An exposed strand edge flanked by greasy side chains poses a double chemical problem: its backbone needs hydrogen-bond partners, while the nonpolar surface around it needs a cover that fits. The site here was of that kind, on a PqqD family protein from an uncultured Fusobacterium species, and the binder was a 90-residue miniprotein.

Target sequence: MRLKDDFILHNTGEEFIIIAIGEATKNFNGIIKLNNMGGEIVELLATDISEEDIIKAIVEKYEVEYETAKEDILNLLDSLRTAGVILD

Starting binder: MKKRRVELEIDGEGLLLSGYFREGDQEVNLYLVKNSNGGYVAYLYDPKEKDPSKRLRTFVAEDKEALKRLLRRIIRKYPFIREDLEPFLQ

A model of the two together, with the target as the first chain:
Amino acid sequence: MRLKDDFILHNTGEEFIIIAIGEATKNFNGIIKLNNMGGEIVELLATDISEEDIIKAIVEKYEVEYETAKEDILNLLDSLRTAGVILD
Amino acid sequence: MKKRRVELEIDGEGLLLSGYFREGDQEVNLYLVKNSNGGYVAYLYDPKEKDPSKRLRTFVAEDKEALKRLLRRIIRKYPFIREDLEPFLQ
Repeated sequence: MRLKDDFILHNTGEEFIIIAIGEATKNFNGIIKLNNMGGEIVELLATDISEEDIIKAIVEKYEVEYETAKEDILNLLDSLRTAGVILD
Repeated sequence: MKKRRVELEIDGEGLLLSGYFREGDQEVNLYLVKNSNGGYVAYLYDPKEKDPSKRLRTFVAEDKEALKRLLRRIIRKYPFIREDLEPFLQ
């Protein structure tokens, strides 16, 4: 899975945002706002990556409990899929 | 209440403009957002910008007069979007 090419992640310094670019702007009305951890997860989506590898990267970096990280990550990915910004 | 460590919001509130504009070989995306504190934020994306770090730029305007000055500067670089920005210039 990865972020669609028509969407870009931007770190504003206070939060991360995802915006549509080009023609995708016609079909997506809004700005996705993410906190820092959400933005770091989406940075991993710059290239194809599996859900398992996302979870492993976050658990390793933050030394958090695996099942807690998995729950939060899967909820975020589901929200991004529903918003239509994920290419599987 | 369990606080989520990861937060996502799709925000359409305060969104004044969400546009993609083209003329010839030029193209830009421009987003204008009005914050709850009365200020404004603009996100400008120009894929033709030579410096990759300047392709997506964020601008902050503290009030409506600052926003008008910002928009006039954007129009000087991208004259083809003038008509689309006129409503915000009064």

Every structure and outcome below was predicted by a model, and none was checked at the bench.

At the start, the binder's first strand paired with the target's backbone at Ile31, Lys33 and Asn35, while its other strands covered a surface rich in isoleucines. Each design was built on the best so far, the baseline, and compared with it.

The first design combined V33L/Y45K. Binder Val33, in strand 3, grazed target Ile31, and Tyr45, in strand 4, lay against target Ile8 and Ile21. With both substitutions, engagement with the target was predicted to be severely impaired. The model found no reliable placement for the binder, so there were no new contacts to read. Putting a charge where a ring had covered two isoleucines was a plausible cause, though V33L may have contributed.

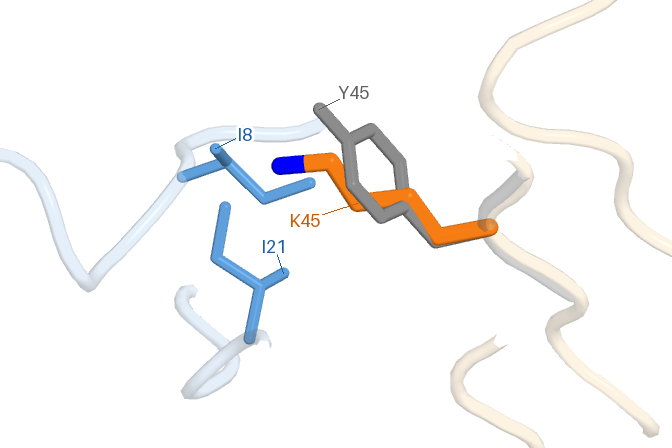
Y45K beside target Ile8 and Ile21, with the variant laid onto the earlier pose, the old side chain gray, the new one orange and target residues blue. These views use one predicted model apiece and draw its polar contacts as dashes; some don't hold up in repeat predictions, and the text doesn't count them.

I10F enlarged a strand 1 residue that only brushed target Phe28, Ile31, Ile32 and Ala83. The model's guess was that binding stayed about the same. The ring settled against target Phe28 and Gly30, and binder Leu15 met target Asn29, but this extra contact apparently added little. Ile10 stayed.

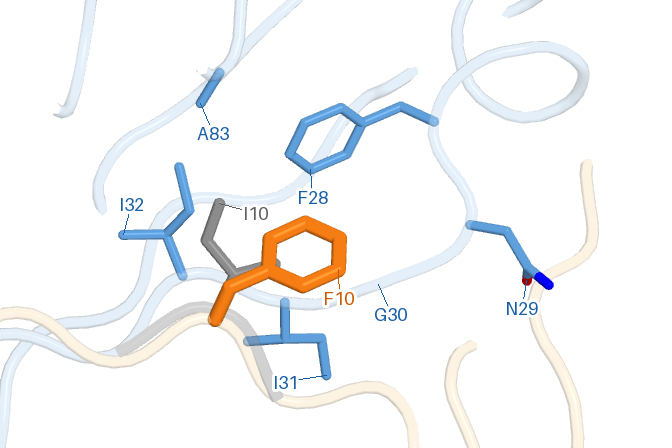
I10F with target Phe28, Gly30, Ile31 and Ile32.

In E9W/Y43V, the outgoing residues were Glu9 in strand 1, paired through its backbone with target Lys33, and Tyr43 in strand 4, resting on target Ile17 and Ile31. The computed verdict was detrimental. Trp9 kept the pairing and leaned on Lys33, while Val43 touched target His10 in place of the isoleucines, and binder Leu56 lost target Ile19. Valine may have been too short to cover that patch, although neither substitution was tried alone.

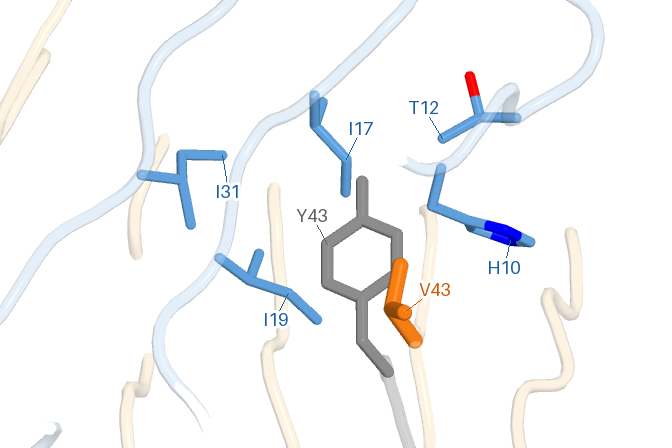
Y43V with target His10, Ile17 and Ile31.

L8F modified the strand 1 leucine nestled among target Ile32, Leu34, Leu76, Ser79 and Leu80, and predicted affinity held steady. Phenylalanine reached the same residues, suggesting that this hollow between strand and helix accepted either hydrophobic shape. The baseline kept leucine.

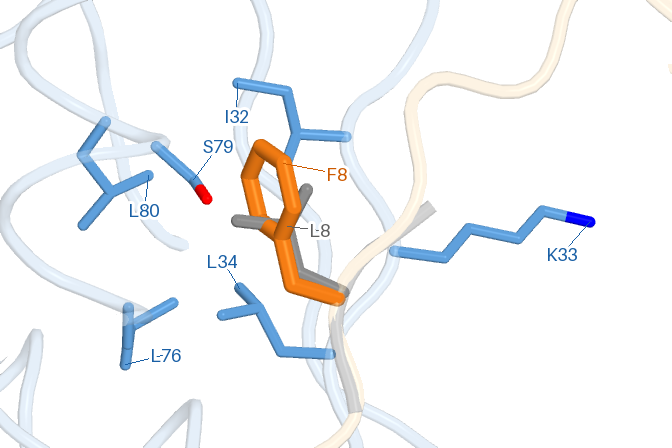
L8F among target Ile32, Leu34, Leu76, Ser79 and Leu80.

Y20R/Y31L replaced two binder tyrosines. Tyr20, in strand 2, lay on target Gly22 and Glu23; Tyr31, in strand 3, covered target Ile19 and Ile31 and hydrogen-bonded to the backbone of target Ala20. Were both made, the model indicated, binding would be compromised. Arg20 formed a salt bridge with Glu23, but Leu31 had no hydroxyl to offer Ala20, and binder Tyr43 and Leu56 lost target Ile31 and Ile19, respectively. Those losses may have outweighed the new charge pair.

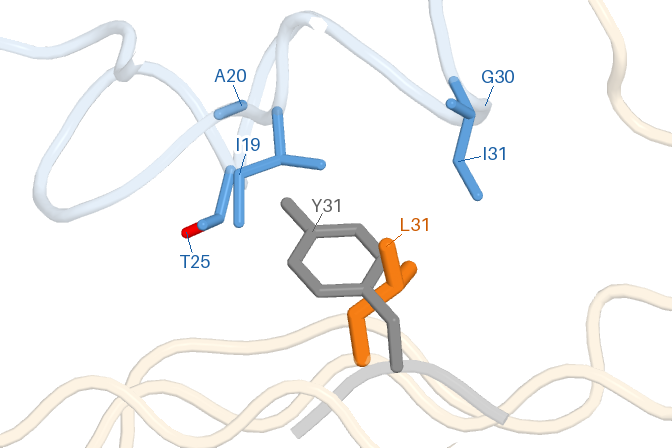
Y31L with target Ile19, Ala20 and Ile31.

Binder Leu56, in strand 5, touched target Ile8, His10 and Ile19. Once the binder took on L56W, its engagement was expected to be greatly impaired. Tryptophan touched the same residues, so the contacts did not explain the drop. One possibility was that its bulk kept the surrounding sheet from seating well.

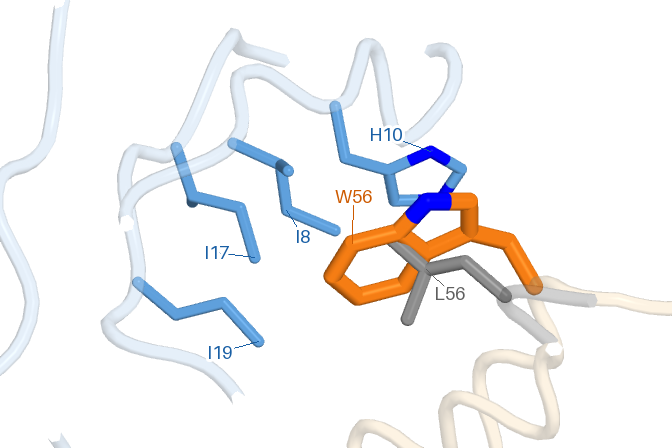
L56W with target Ile8, His10 and Ile19.

N29T altered a strand 3 asparagine that sat against target Ile21 and hydrogen-bonded to target Thr25 and the Gly22 backbone. The forecast was that it left binding essentially unchanged, and it was not adopted. Threonine kept everything except the Thr25 bond, which therefore seemed dispensable.

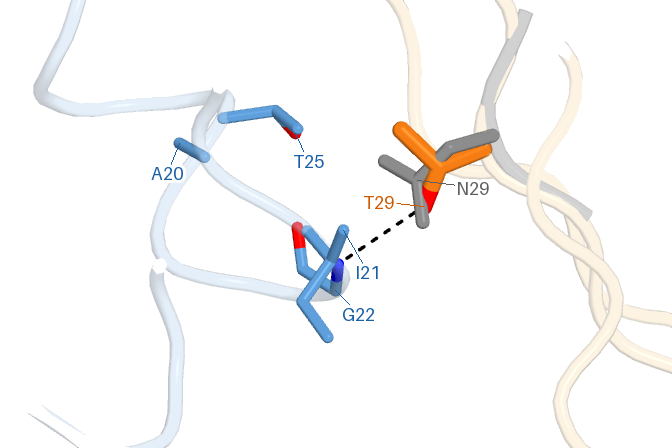
N29T with target Ile21, Gly22 and Thr25.

N29Y put a ring in place of that same asparagine, next to target Ile21, Gly22 and Thr25. The model judged this variant detrimental. Tyrosine retained Ile21 and the Gly22 bond and now pressed against Thr25, but binder Tyr20 lost target Gly22 and Glu23, and binder Leu56 lost target Ile8. The larger side chain probably disturbed its neighbours in a way threonine had not.

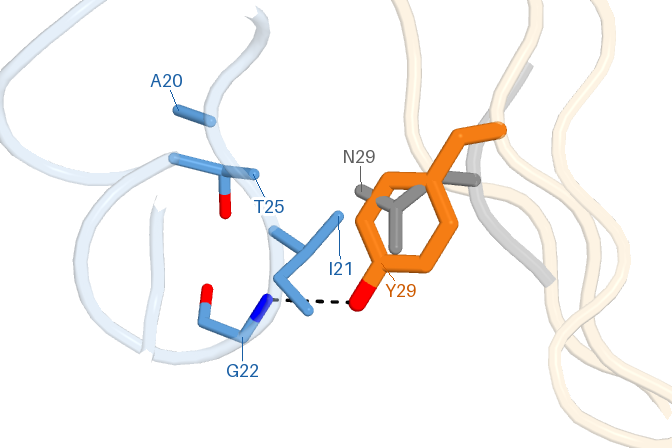
N29Y with target Ile21, Gly22 and Thr25.

K3Y changed a lysine in the binder's N-terminal loop that had no lasting contact with the target. With this modification predicted affinity rose, and the design became the baseline. Tyr3 lay against target Met37, Ile58, Tyr62, Val64 and Asp72, hydrogen-bonding to the aspartate. Binder Met1 also paired with the backbone of target Lys61 and touched Lys61 and Tyr62. The ring appeared to anchor a loose terminus on a largely nonpolar patch.

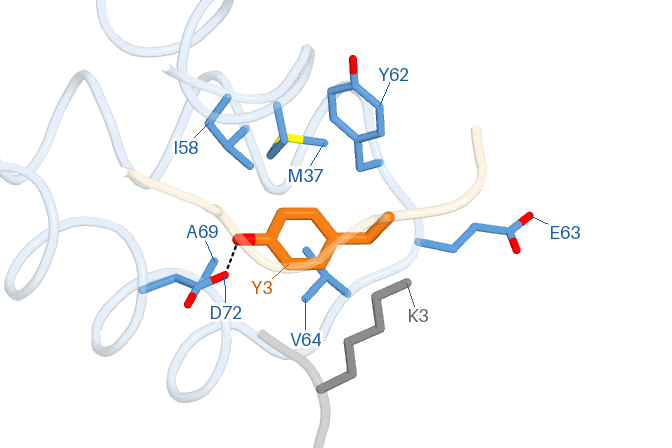
K3Y with target Met37, Ile58, Tyr62, Val64 and Asp72, the old binder laid onto the new pose.

L56S shortened the strand 5 leucine lying over target Ile8, His10 and Ile19. With serine there, binding was predicted to improve, and the substitution was carried forward. Ser56 touched only His10, while binder Tyr20 gained target Thr25. Taken with the tryptophan result, this suggested that less bulk here let the sheet settle better, even at the cost of hydrophobic contact.

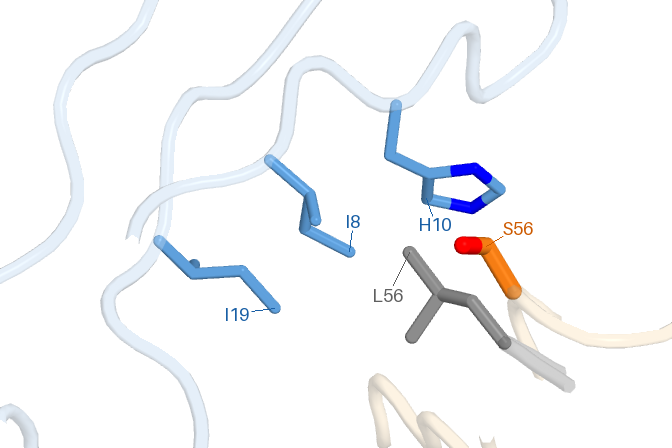
L56S with target Ile8, His10 and Ile19.

Y31H revisited the binder tyrosine that spanned target Ile19 and Ile31 and bonded to the Ala20 backbone. With histidine in its place, modelled engagement was impaired. His31 held Ile19 and the backbone bond but lost Ile31. Elsewhere, binder Asn29 lost its bond to target Thr25, and binder Leu15 met target Asn29. Leucine had kept the packing and histidine the hydrogen bond, so tyrosine's advantage may have been supplying both in full.

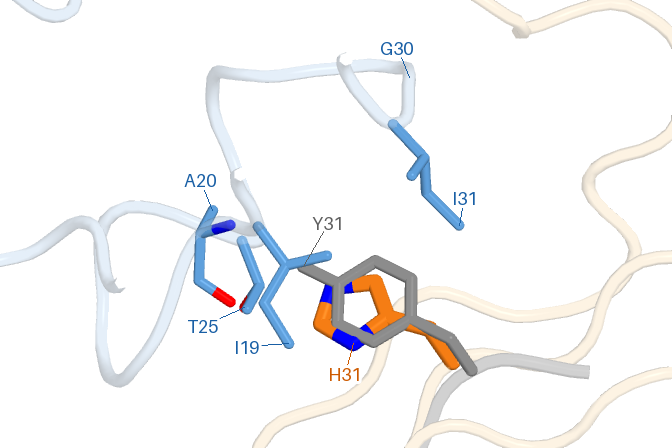
Y31H with target Ile19, Ala20 and Ile31.

V6P replaced a loop valine that by now touched target Met37, Gly38, Asp72 and Leu76, with a backbone hydrogen bond to Asp72. The model's guess was no real change in binding, and the baseline stood. Proline, which has no backbone NH, gave up that bond and exchanged Gly38 for target Ile41. Binder Leu8 gained target Leu76 while Tyr3 lost its packing against Asp72, so gains and losses may have cancelled.

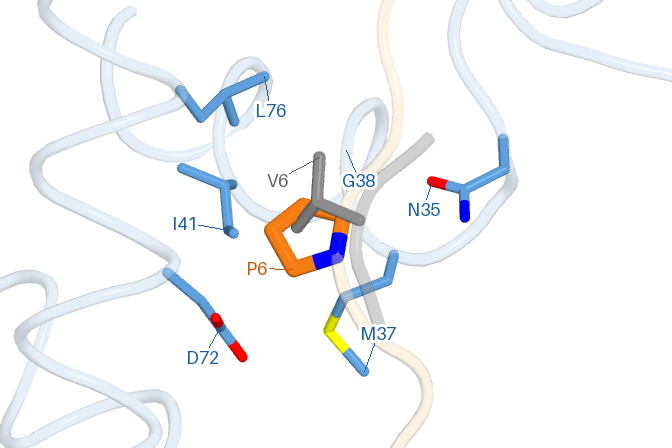
V6P with target Met37, Gly38, Ile41, Asp72 and Leu76.

E7L swapped out a strand 1 glutamate that rested on target Asn35 and held it through backbone hydrogen bonds. The predicted effect was inconsequential, and Glu7 remained. Leucine preserved those contacts, and binder Leu8 again picked up target Leu76. This position seemed to work mainly through its backbone.

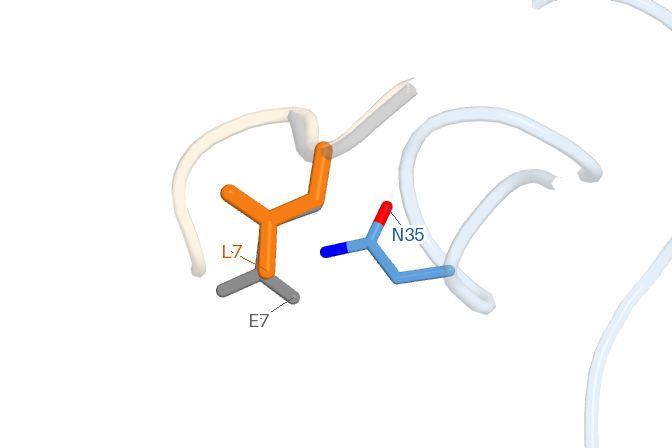
E7L beside target Asn35.

Y3W/V6P changed the loop tyrosine on the target's Met37, Ile58, Tyr62, Val64 and Asp72 patch, together with the valine beside target Gly38 and Leu76. Through this pair, computed affinity rose, giving a new baseline. Trp3 lacked the hydrogen bond to Asp72 but covered the same patch plus target Ala69. Pro6 reached target Ile41, and binder Leu8 met target Leu76. Since V6P alone had been neutral, the larger ring probably supplied the gain, perhaps with help from a stiffer loop.

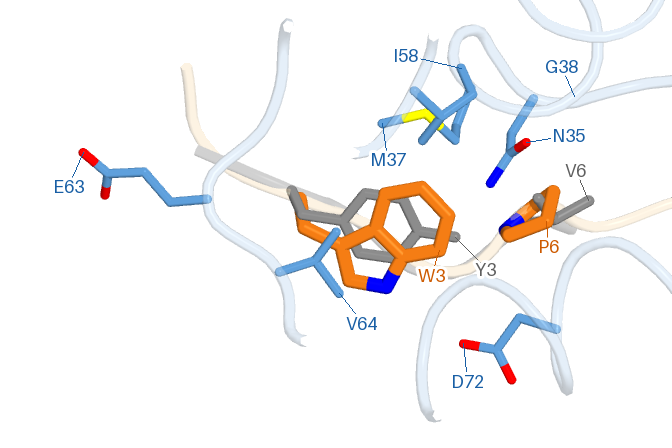
Y3W/V6P with target Met37, Ile58, Val64 and Asp72.

S18E placed an acid in strand 2, where serine had only skimmed target Thr25 and Asn29. If it were made, the model suggested, binding would be badly compromised. Glu18 bonded to the backbone of target Gly30, but binder Arg22 lost its salt bridge to target Glu23, and Ser56 lost a hydrogen bond that it made to target His10 in the baseline. Accommodating a longer, charged group may have shifted the sheet.

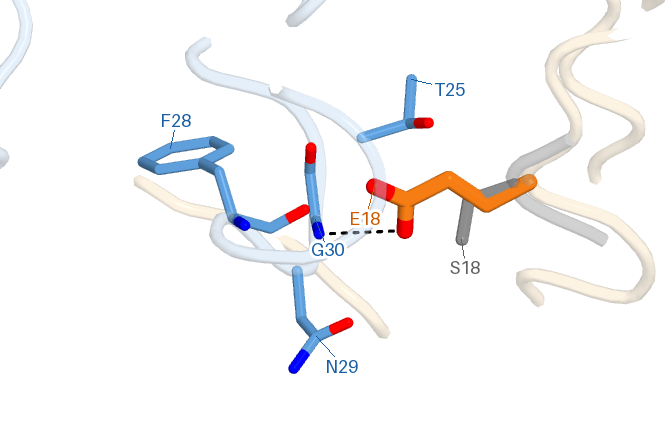
S18E with target Thr25, Phe28, Asn29 and Gly30.

W3R/N29T replaced the tryptophan on the target's Met37 and Ile58 patch and the asparagine bonded to target Gly22 and Thr25. With the pair installed, engagement was expected to be impaired. Arg3 touched target Thr68 and formed a salt bridge with Asp72 but left the nonpolar patch, and binder Met1 released target Lys61 and Tyr62. Thr29 again dropped the Thr25 bond. Because N29T had been neutral on an earlier baseline, losing the ring was the likelier cause.

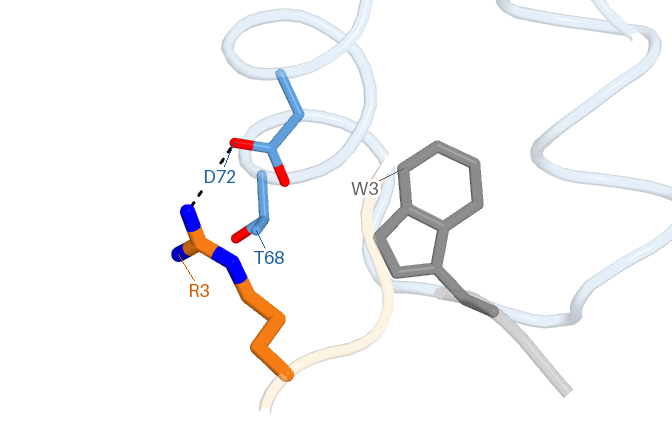
W3R with target Thr68 and Asp72, the old binder laid onto the new pose.

L15Y enlarged a binder loop residue in glancing contact with target Gly30 and Ile31. The forecast was much weaker binding. Tyr15 lay against target Asn29, Gly30 and Ile31 and bonded to the backbone of the latter two, while Ser56 lost its bond to target His10. These contacts did not readily explain so large a fall.

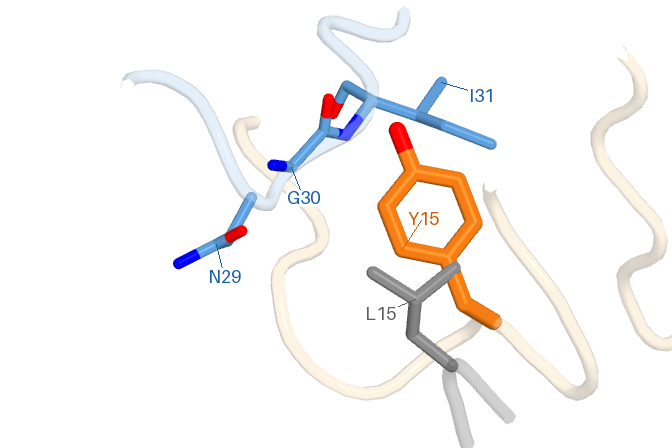
L15Y with target Asn29, Gly30 and Ile31.

E9W/S18D replaced the glutamate paired with target Lys33 and the serine near target Thr25 and Asn29. The computed verdict was strongly detrimental. Trp9 kept the pairing and touched target Lys33 and Leu34, while Asp18 gained no partner. Binder Trp3 lost target Ala69, and the Ser56 bond to target His10 disappeared. A poorly accommodated acid would fit the S18E result, but E9W had also appeared in a losing pair, so the blame could not be divided.

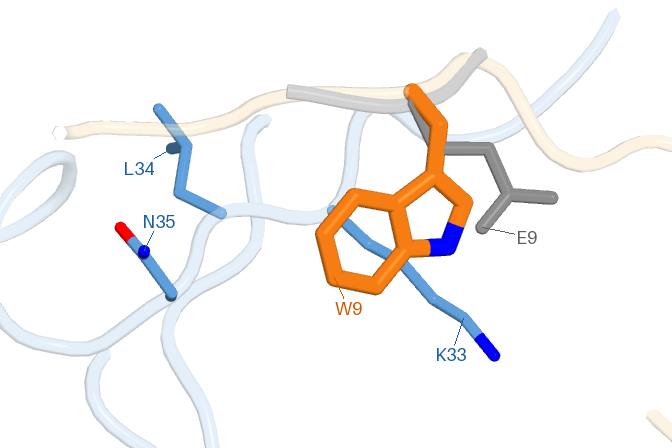
E9W with target Lys33, Leu34 and Asn35.

The best design overall was the one produced by Y3W/V6P. It carried K3W/V6P/L56S relative to the start and was predicted to bind far better, with a confidently modelled interface.

Final binder: MKWRRPELEIDGEGLLLSGYFREGDQEVNLYLVKNSNGGYVAYLYDPKEKDPSKRSRTFVAEDKEALKRLLRRIIRKYPFIREDLEPFLQ

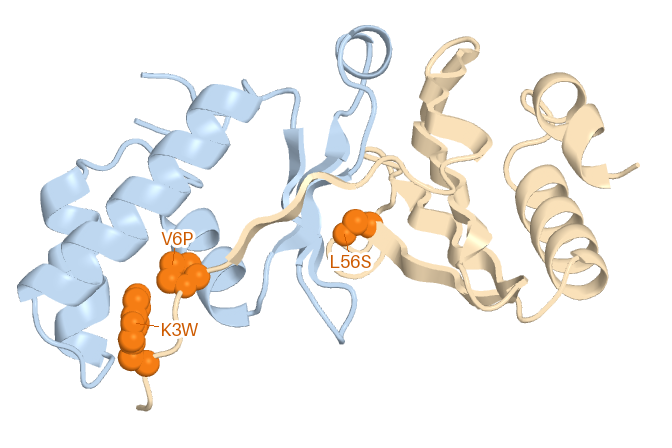
The final complex, with the target pale blue, the binder pale orange and the K3W/V6P/L56S side chains as orange spheres.

The predictions favored a binder whose first strand paired with the target's backbone through positions 7, 9 and 11, with leucine or phenylalanine at 8 filling the adjacent hollow. They favored an aromatic anchor at position 3 on the target's Met37, Ile58, Tyr62 and Val64 patch, best as tryptophan alongside Pro6. Over the target's isoleucines they favored keeping binder Tyr31, with both ring and hydroxyl, and probably Tyr43 and Tyr45, which were changed only in pairs.

Elsewhere, the predictions favored small polar side chains on the binder: serine at 56 and 18, and asparagine or threonine at 29. They argued against a positive charge at 3, an acid at 18, and large rings at 15, 29 or 56, even where those side chains made new contacts of their own.